Scientist: What is the starting design, and how does it sit on its target? The target is an EthD domain-containing protein, possibly one domain of it: MIKFAYMINRIDGISYDEFVDYHRQRHAPLFTSIPEARQYVRKYAVSHPVPAPGYPVPAFDGMTEIWFDSWEDINNFFSSANYKELVQPDERTFVDHDSVAVMVTEEKVIIS
The binder is an antibody Fv, heavy chain then light: VH: EVQLVESGGGLVQPGGSLRLSCAASGFTDDTNAMHWVRQAPGKGLEWVGLILSYIDLIIYDPKFQDRATISADNSKNTAYLQMNSLRAEDTAVYYCARSKRNYLAYWGQGTLVTVSS VL: DIQMTQSPSSLSASVGDRVTITCRASRDIIYGINWYQQKPGKAPKVLIYYTNRLYEGVPSRFSGSGSGTDYTLTISSLQPEDFATYYCLQYYSSPRTFGQGTKVEIK

Folding the sequences together gives this model.
Amino acid sequence: MIKFAYMINRIDGISYDEFVDYHRQRHAPLFTSIPEARQYVRKYAVSHPVPAPGYPVPAFDGMTEIWFDSWEDINNFFSSANYKELVQPDERTFVDHDSVAVMVTEEKVIIS
Amino acid sequence: EVQLVESGGGLVQPGGSLRLSCAASGFTDDTNAMHWVRQAPGKGLEWVGLILSYIDLIIYDPKFQDRATISADNSKNTAYLQMNSLRAEDTAVYYCARSKRNYLAYWGQGTLVTVSS
Amino acid sequence: DIQMTQSPSSLSASVGDRVTITCRASRDIIYGINWYQQKPGKAPKVLIYYTNRLYEGVPSRFSGSGSGTDYTLTISSLQPEDFATYYCLQYYSSPRTFGQGTKVEIK
Repeated sequence: MIKFAYMINRIDGISYDEFVDYHRQRHAPLFTSIPEARQYVRKYAVSHPVPAPGYPVPAFDGMTEIWFDSWEDINNFFSSANYKELVQPDERTFVDHDSVAVMVTEEKVIIS
Repeated sequence: EVQLVESGGGLVQPGGSLRLSCAASGFTDDTNAMHWVRQAPGKGLEWVGLILSYIDLIIYDPKFQDRATISADNSKNTAYLQMNSLRAEDTAVYYCARSKRNYLAYWGQGTLVTVSS
Repeated sequence: DIQMTQSPSSLSASVGDRVTITCRASRDIIYGINWYQQKPGKAPKVLIYYTNRLYEGVPSRFSGSGSGTDYTLTISSLQPEDFATYYCLQYYSSPRTFGQGTKVEIK
């Protein structure tokens, strides 16, 4: 199983709460609504920083993790028409794409 | 040289309506939010709301949402604040301000709205 | 809503004095706060963003500190042009909220 991890920052002008609300209430439902998400995506999680006294100021406003069965499925999903026409444009409305960081990883669970 | 100029203030009766304008000039290719902030005479600053017009995002302080409408005309580089059902407590200088990242970087000089019988 | 409480509401100080203004948020904030200066009859202008970063052209006598709920603006050596009202702003949550303001008067 392959995990796509996507670290994101909000666009200029919006507050953190506005970013979190849009991500969870608008973007995530859009992401799950396309047929290709049902076909290829095995797990989908969004994470957002909380106040953490004693830790550094977060370098990112959020993290999206998406699990797929294979590299081929990642490629098929992100090249799909509905992703490119519906999901990707919506990302540009709230995500600063110049500061994103991406990893495609093989996850090994050490403690469960 | 960047400028924000508010207009449309003046005297209005209680229950009346007013539309304020914020004309922006000197900004290059800009996706930053335009905010409305007001200040009653002798009082502090109060955030009203914002617009990010290129994505049609509008956010209000909930206490204004039922009688305020923020809009923009990108062809004129102008944002608007429509206030309805005005009360005496709405008497204030109304500023527009343009944000950068998470702060209000540029401010207009304000326009006075007086709500009085 | 996050309430921002400034103190003191006013103060008088002499030129050259060190001035400290505090701002307390009603709950923890990520990314800090902003400070604004407003002179009578003028629009506010930004002094500090992200708690401690000076805006372009702001004199180095201004500094900010704090985290979580407690934030401070310091003027290390007060100058005559620093007569103003100072506001903190949280931009972490909607609605954005200002403190009530602190008026700084020169003796």

Colleague: The light chain does most of the work. Light I30 and Y31 in CDR-L1 lie on the target's Y16 and its proline- and valine-rich loop, P49 to P58. In CDR-L3, light Y91, Y92, S93, S94 and R96 line the stretch from G13 to E18. The heavy chain adds little: I55 against T93, I59 against E18, and a backbone hydrogen bond from R101 to G13. Numbering runs sequentially along each chain. Contacts and verdicts alike come from computer-predicted structures scored at the interface, not from measurements.

Scientist: Take two light CDR-L3 substitutions together, Y to F at position 91 and S to G at position 93. Do they push affinity up or down?

Colleague: Down, and by a lot, on the prediction. Y91 hydrogen-bonds to the backbone of G13 and packs on G13 and S15, while S93 hydrogen-bonds to D17. The mutant has no reliable predicted placement, so there are no new contacts to read. Both substitutions remove a hydroxyl, which probably costs polar contacts, but the pair can't be separated. The start stays the running best.

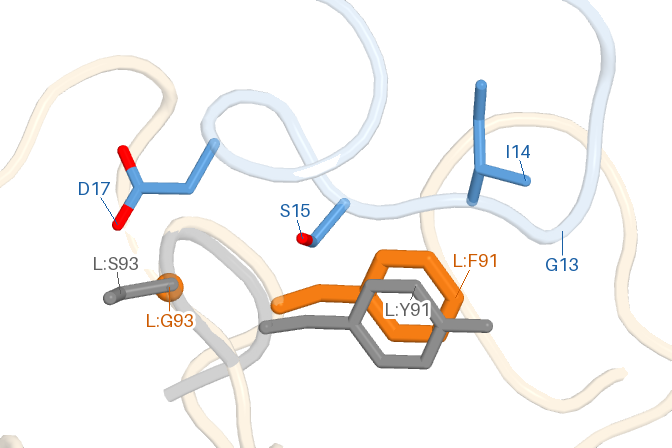
Light Y91F and S93G beside target residues G13, I14, S15 and D17, with the old side chains gray, the new ones orange and the target blue. Dashes in these pictures mark polar contacts in a single prediction; only those that persist from model to model count as bonds in the text.

Scientist: Next, L to E at heavy position 52, in CDR-H2, with R to K at light position 96, in CDR-L3. Positive, negative or null for affinity?

Colleague: Strongly negative, most likely. Heavy L52 only grazes the target's I11, D12 and I14. Light R96 does more: a hydrogen bond to the backbone of G13, packing on S15 and a salt bridge with E18. The mutant's pose can't be trusted. Placing E near D12 sets acid against acid, a plausible cost, though the blame can't be divided. The start is kept.

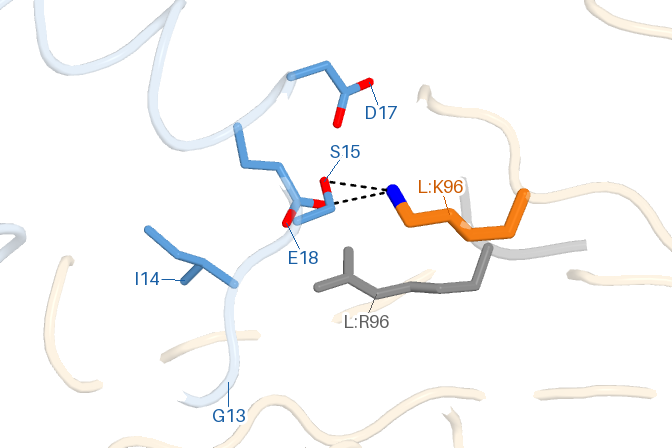
Light R96K beside target residues G13, I14, S15, D17 and E18.

Scientist: Characterise the effect of R to K at heavy position 101, in CDR-H3, with Y to R at light position 31, in CDR-L1.

Colleague: Favourable: binding is predicted to improve, so both substitutions carry forward. Light Y31 packs on Y16, V57 and P58 and hydrogen-bonds to D61. R31 instead forms a salt bridge with D61, hydrogen-bonds to N9 and to the backbone of P58 and A59, and packs on P58, F60 and D61, despite lying close to the like-charged R10. Heavy K101 loses the G13 backbone bond, but its neighbour N102 now bonds to I11 and D12. The new charge pairing with D61 may help; the two substitutions aren't separated.

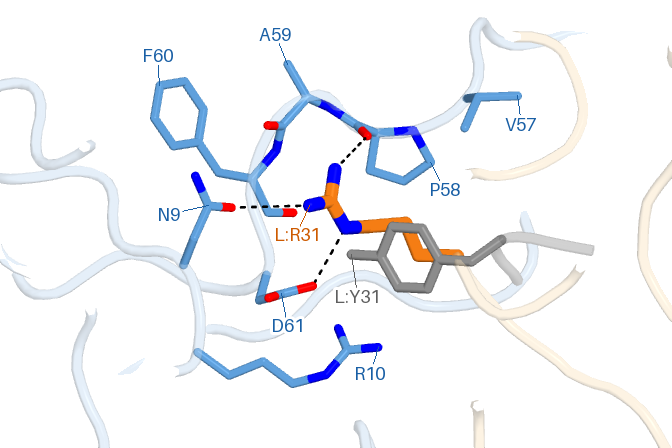
Light Y31R beside target residues N9, R10, V57, P58, A59, F60 and D61.

Scientist: On that running best, N to D at heavy position 102, in CDR-H3: up or down?

Colleague: Down, by prediction, though not drastically. N102 hydrogen-bonds to the backbone of I11 and G13, and its own backbone bonds to D12. D102 trades these for a salt bridge with R10, and heavy N32, A33 and S99 all lose their hydrogen bonds to D12. A negative charge near D12 is probably unwelcome. N102 stays.

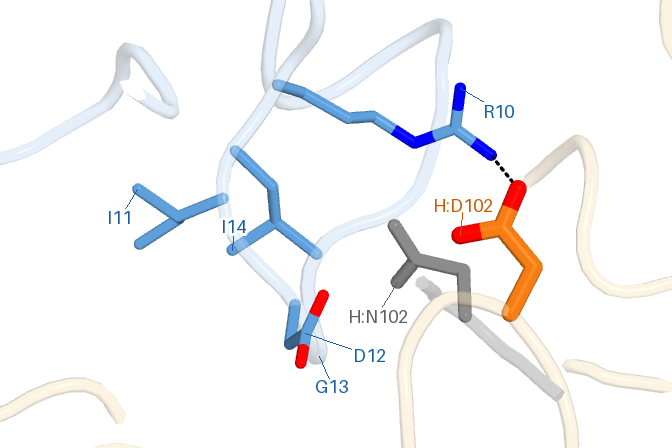
Heavy N102D beside target residues R10, I11, D12, G13 and I14.

Scientist: Rate T to S at heavy position 31, in CDR-H1, together with G to N at light position 32, in CDR-L1.

Colleague: Negative, most likely, and heavily so. Heavy T31 hardly meets D12, and light G32 has no lasting contact with the target. The mutant's placement is unreliable, and the contacts don't explain the size of the drop. The running best is unchanged.

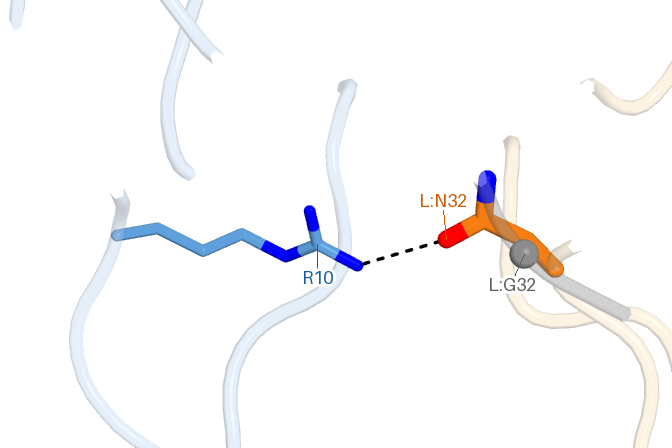
Light G32N beside target residue R10.

Scientist: What is the effect of A to L at heavy position 33, in CDR-H1, with Y to E at light position 50, in CDR-L2?

Colleague: Unfavourable: binding is predicted to suffer badly. Heavy A33 bonds to D12 through its backbone, and light Y50 lightly touches V57. No dependable pose emerges for the mutant. E would put a charge beside a greasy valine, which may hurt, but L33 could equally be at fault. Neither is kept.

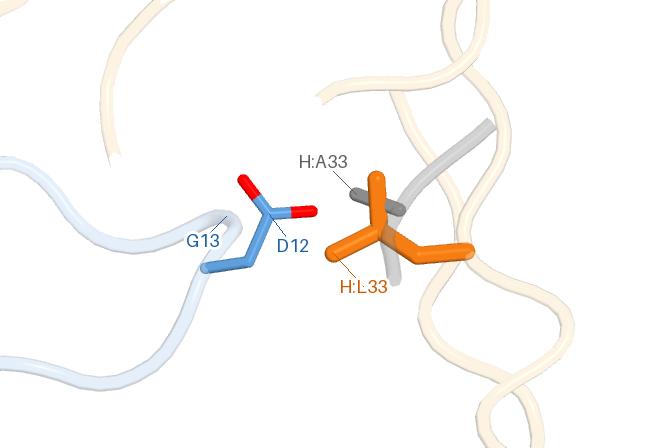
Heavy A33L, laid onto the earlier design's pose, beside target residues D12 and G13.

Scientist: Does L to M at heavy position 50, in CDR-H2, with T to W at light position 51, in CDR-L2, push affinity up or down?

Colleague: Down, far down, in the model. Heavy L50 packs on G13 and light T51 on V57. The mutant can't be placed with confidence. L to M is a mild change and T to W a large one, so the added bulk is a reasonable suspect, no more. Both positions revert.

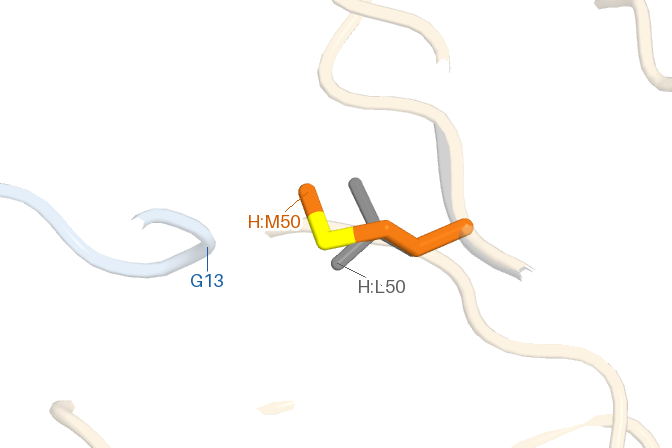
Heavy L50M, laid onto the earlier design's pose, beside target residue G13.

Scientist: Now G to N at light position 32 by itself. Positive, negative or null?

Colleague: Negative, most likely, and again by a wide margin. So in this background N32 is predicted to be harmful without any help from heavy S31. G32 had no steady contact to lose and the mutant's pose is uncertain, so the contacts give no reason. G32 stays.

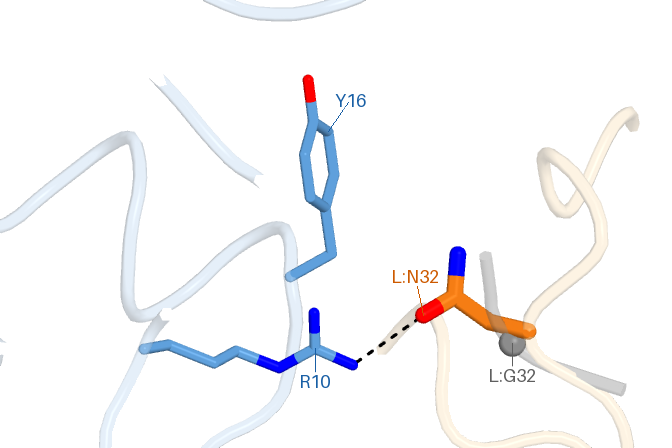
Light G32N beside target residues R10 and Y16.

Scientist: Characterise K to R at heavy position 100, in CDR-H3.

Colleague: Neutral: binding is predicted to be about unaltered. K100 only brushes D12, and so does R100. The positive charge is kept, which probably explains the small effect. Light Y91 loses a backbone hydrogen bond to R10, with no clear penalty. K100 is retained.

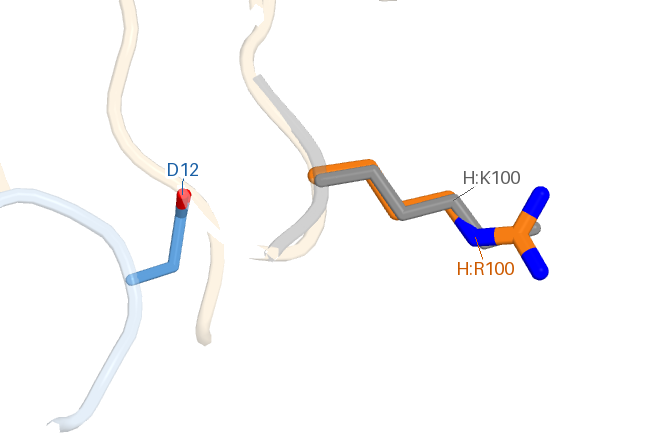
Heavy K100R beside target residue D12.

Scientist: Up or down for S to P at heavy position 99, in CDR-H3, with R to K at light position 31?

Colleague: Down, steeply, on the prediction. Heavy S99 hydrogen-bonds to D12, and light R31 holds its salt bridge with D61. The mutant gets no convincing pose. P has no side-chain group to replace the bond to D12, a likely loss, but K31 may contribute too. The running best stands.

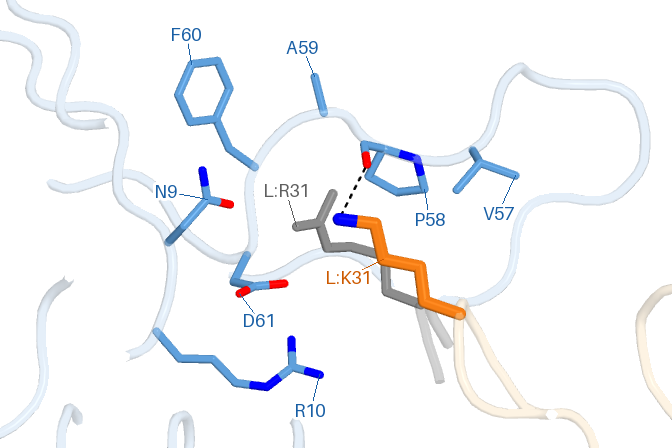
Light R31K beside target residues N9, R10, V57, P58, A59, F60 and D61.

Scientist: Rate R to H at light position 96.

Colleague: Negative, most likely, and severely. R96 bonds to the backbone of G13, packs on S15 and pairs with E18. With H96 the pose is no longer reliable. H is shorter and mostly uncharged, so it probably can't hold the E18 salt bridge. R96 stays.

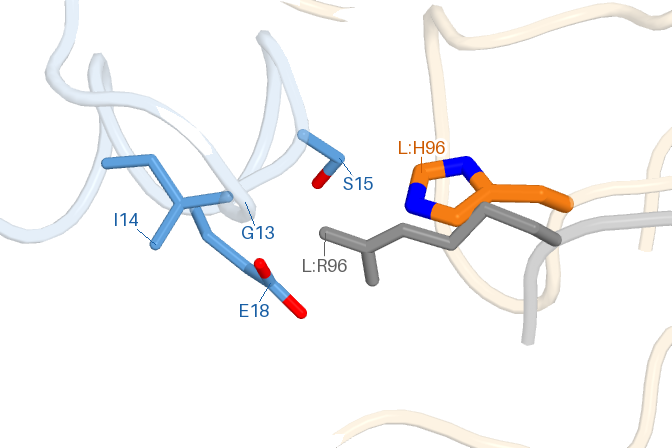
Light R96H beside target residues G13, I14, S15 and E18.

Scientist: And the effect of R to T at light position 31?

Colleague: Unfavourable: a large predicted loss of binding. T is small and uncharged, so it presumably can't replace R31's salt bridge with D61 or its reach to N9 and F60. The model finds no firm placement for it. R31 remains.

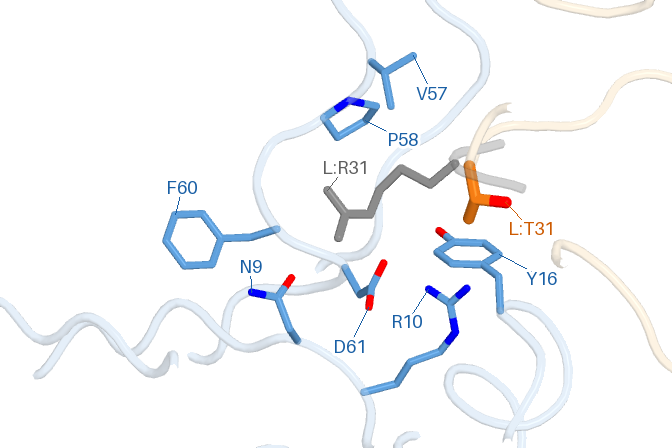
Light R31T beside target residues N9, R10, Y16, V57, P58, F60 and D61.

Scientist: Do N to K at heavy position 32, in CDR-H1, and I to Y at light position 30, in CDR-L1, push affinity up or down?

Colleague: Down, and strongly, as predicted. Heavy N32 hydrogen-bonds to D12. Light I30 nestles among Y16, P49, V50 and P51, where the larger, more polar Y may fit poorly. The mutant's pose is unsettled and the two effects can't be split. Both are dropped.

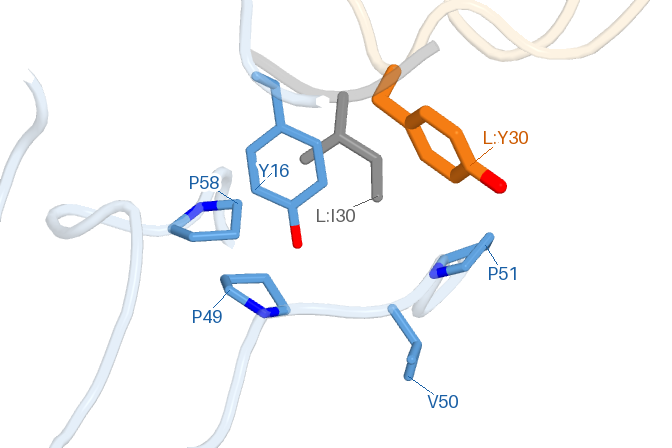
Light I30Y beside target residues Y16, P49, V50, P51 and P58.

Scientist: Y to K at light position 91: positive, negative or null?

Colleague: Negative, most likely, by a large margin. In the running best, Y91 meets R10 through a backbone hydrogen bond. K would bring a second positive charge near R10, a plausible source of trouble, though no trustworthy pose shows it. Y91 stays.

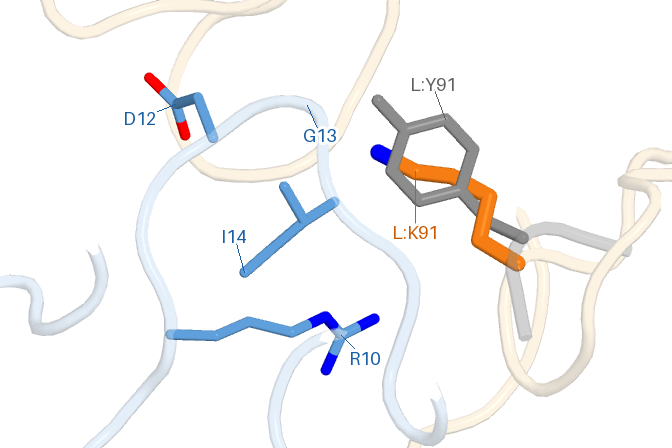
Light Y91K beside target residues R10, D12, G13 and I14.

Scientist: Characterise R to W at light position 31 with Y to S at light position 91.

Colleague: Unfavourable: binding is predicted to fall sharply. W is aromatic but uncharged, so the salt bridge with D61 is probably lost, while S91 gives up an aromatic ring near R10. With no secure pose, neither can be singled out. The running best holds.

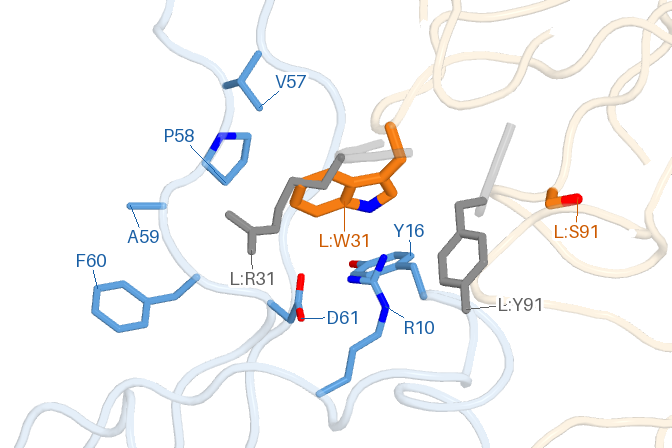
Light R31W and Y91S beside target residues R10, Y16, V57, P58, A59, F60 and D61.

Scientist: G to N at light position 32 again, now with S to N at light position 94, in CDR-L3. Up or down?

Colleague: Up, by a large predicted margin, and both substitutions carry forward. N32 now hydrogen-bonds to R10 and packs on Y16. N94 keeps the hydrogen bond to E18 that S94 had. Light R31 shifts, leaving N9 for the backbone of A52 and Y55. The polar N32 probably benefits from its bond to R10, but why it needs N94 isn't clear from the contacts, and N94 is untested alone.

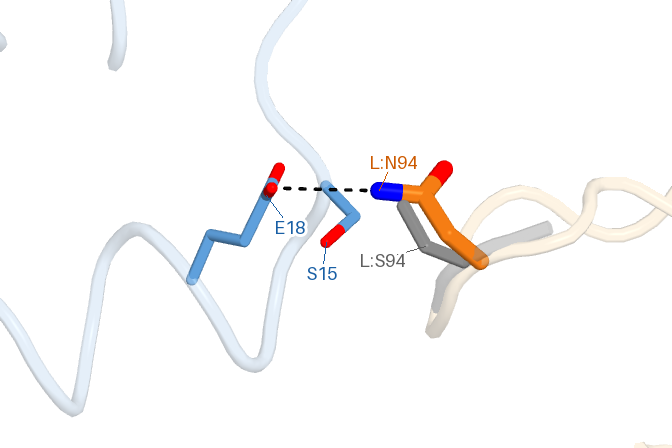
Light S94N beside target residues S15 and E18.

Scientist: On this new running best, rate Y to W at heavy position 54, in CDR-H2, with S to W at heavy position 99.

Colleague: Negative, most likely, and heavily. Y54 packs on R92 and hydrogen-bonds to its backbone; S99 hydrogen-bonds to D12. W lacks a hydroxyl at either site, so both bonds are probably lost. The mutant has no dependable pose, and the shares are unknown. Neither is kept.

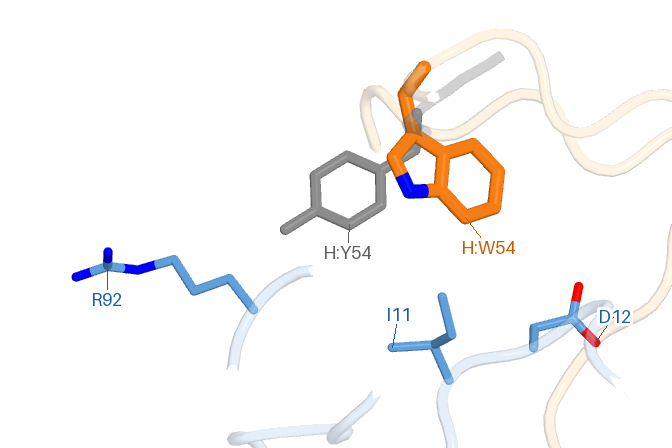
Heavy Y54W, laid onto the earlier design's pose, beside target residues I11, D12 and R92.

Scientist: What is the effect of R to Y at light position 31?

Colleague: Favourable: binding is predicted to improve, so Y31 carries forward. In this background R31 no longer pairs with D61; it bonds to the backbone of A52, Y55 and P56 and packs on V57. Y31 keeps the A52 bond and packs on P51, V57 and P58. An aromatic ring probably suits that greasy patch better than a charge.

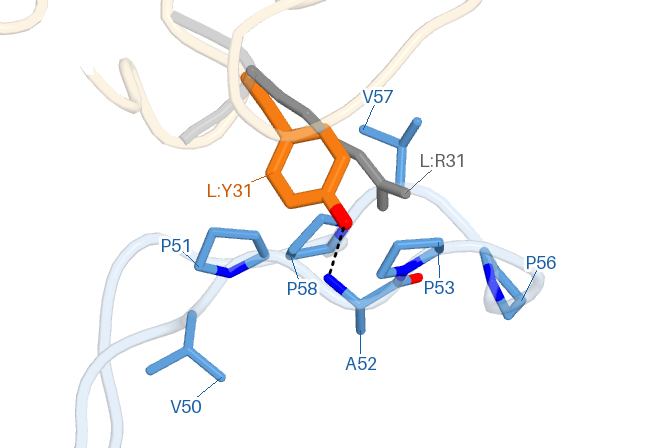
Light R31Y beside target residues V50, P51, A52, P53, P56, V57 and P58.

Scientist: Where does that leave the design?

Colleague: This last mutant is the overall best, predicted to be far better than the start, with a confidently modelled interface. It differs from the start by heavy R101K and light G32N and S94N; light position 31 is back to Y. Whether it really binds is unknown. Final sequence: VH: EVQLVESGGGLVQPGGSLRLSCAASGFTDDTNAMHWVRQAPGKGLEWVGLILSYIDLIIYDPKFQDRATISADNSKNTAYLQMNSLRAEDTAVYYCARSKKNYLAYWGQGTLVTVSS VL: DIQMTQSPSSLSASVGDRVTITCRASRDIIYNINWYQQKPGKAPKVLIYYTNRLYEGVPSRFSGSGSGTDYTLTISSLQPEDFATYYCLQYYSNPRTFGQGTKVEIK

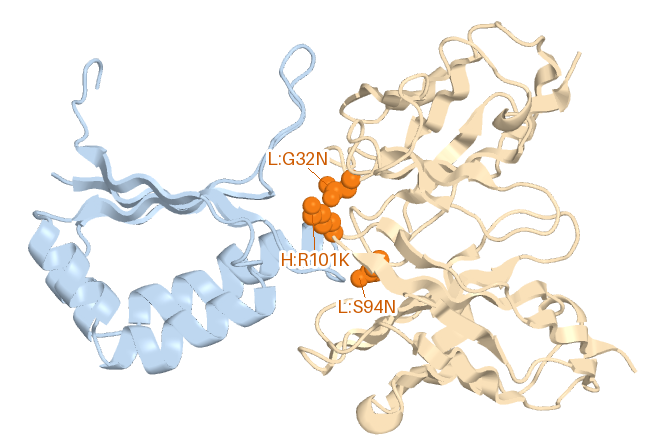
The whole final complex, target pale blue and binder pale orange, with side chains that differ from the start as orange spheres.

Scientist: So what does this target want from a binder?

Colleague: The predictions favor a polar heavy-chain cluster around the target's D12: N32 and S99 through their side chains, A33, K101 and N102 through their backbones. Acid at 102 is disfavored, while 100 accepts K or R. P or W at 99 fared badly, but always with a partner. Heavy Y54 looks useful against R92, with similar doubt about W.

On the light chain, keep R at 96: H fails alone, K only in a pair. Keep Y at 91, where K fails alone and F and S fail in pairs. Position 30 seems to want a compact greasy side chain against Y16, P49, V50 and P51, though Y was tried only alongside another change. Position 31 depends on its surroundings: R served while it paired with D61, but Y is favored once N32 and N94 are present. Treat those two as a pair, since N32 without N94 is predicted to be damaging.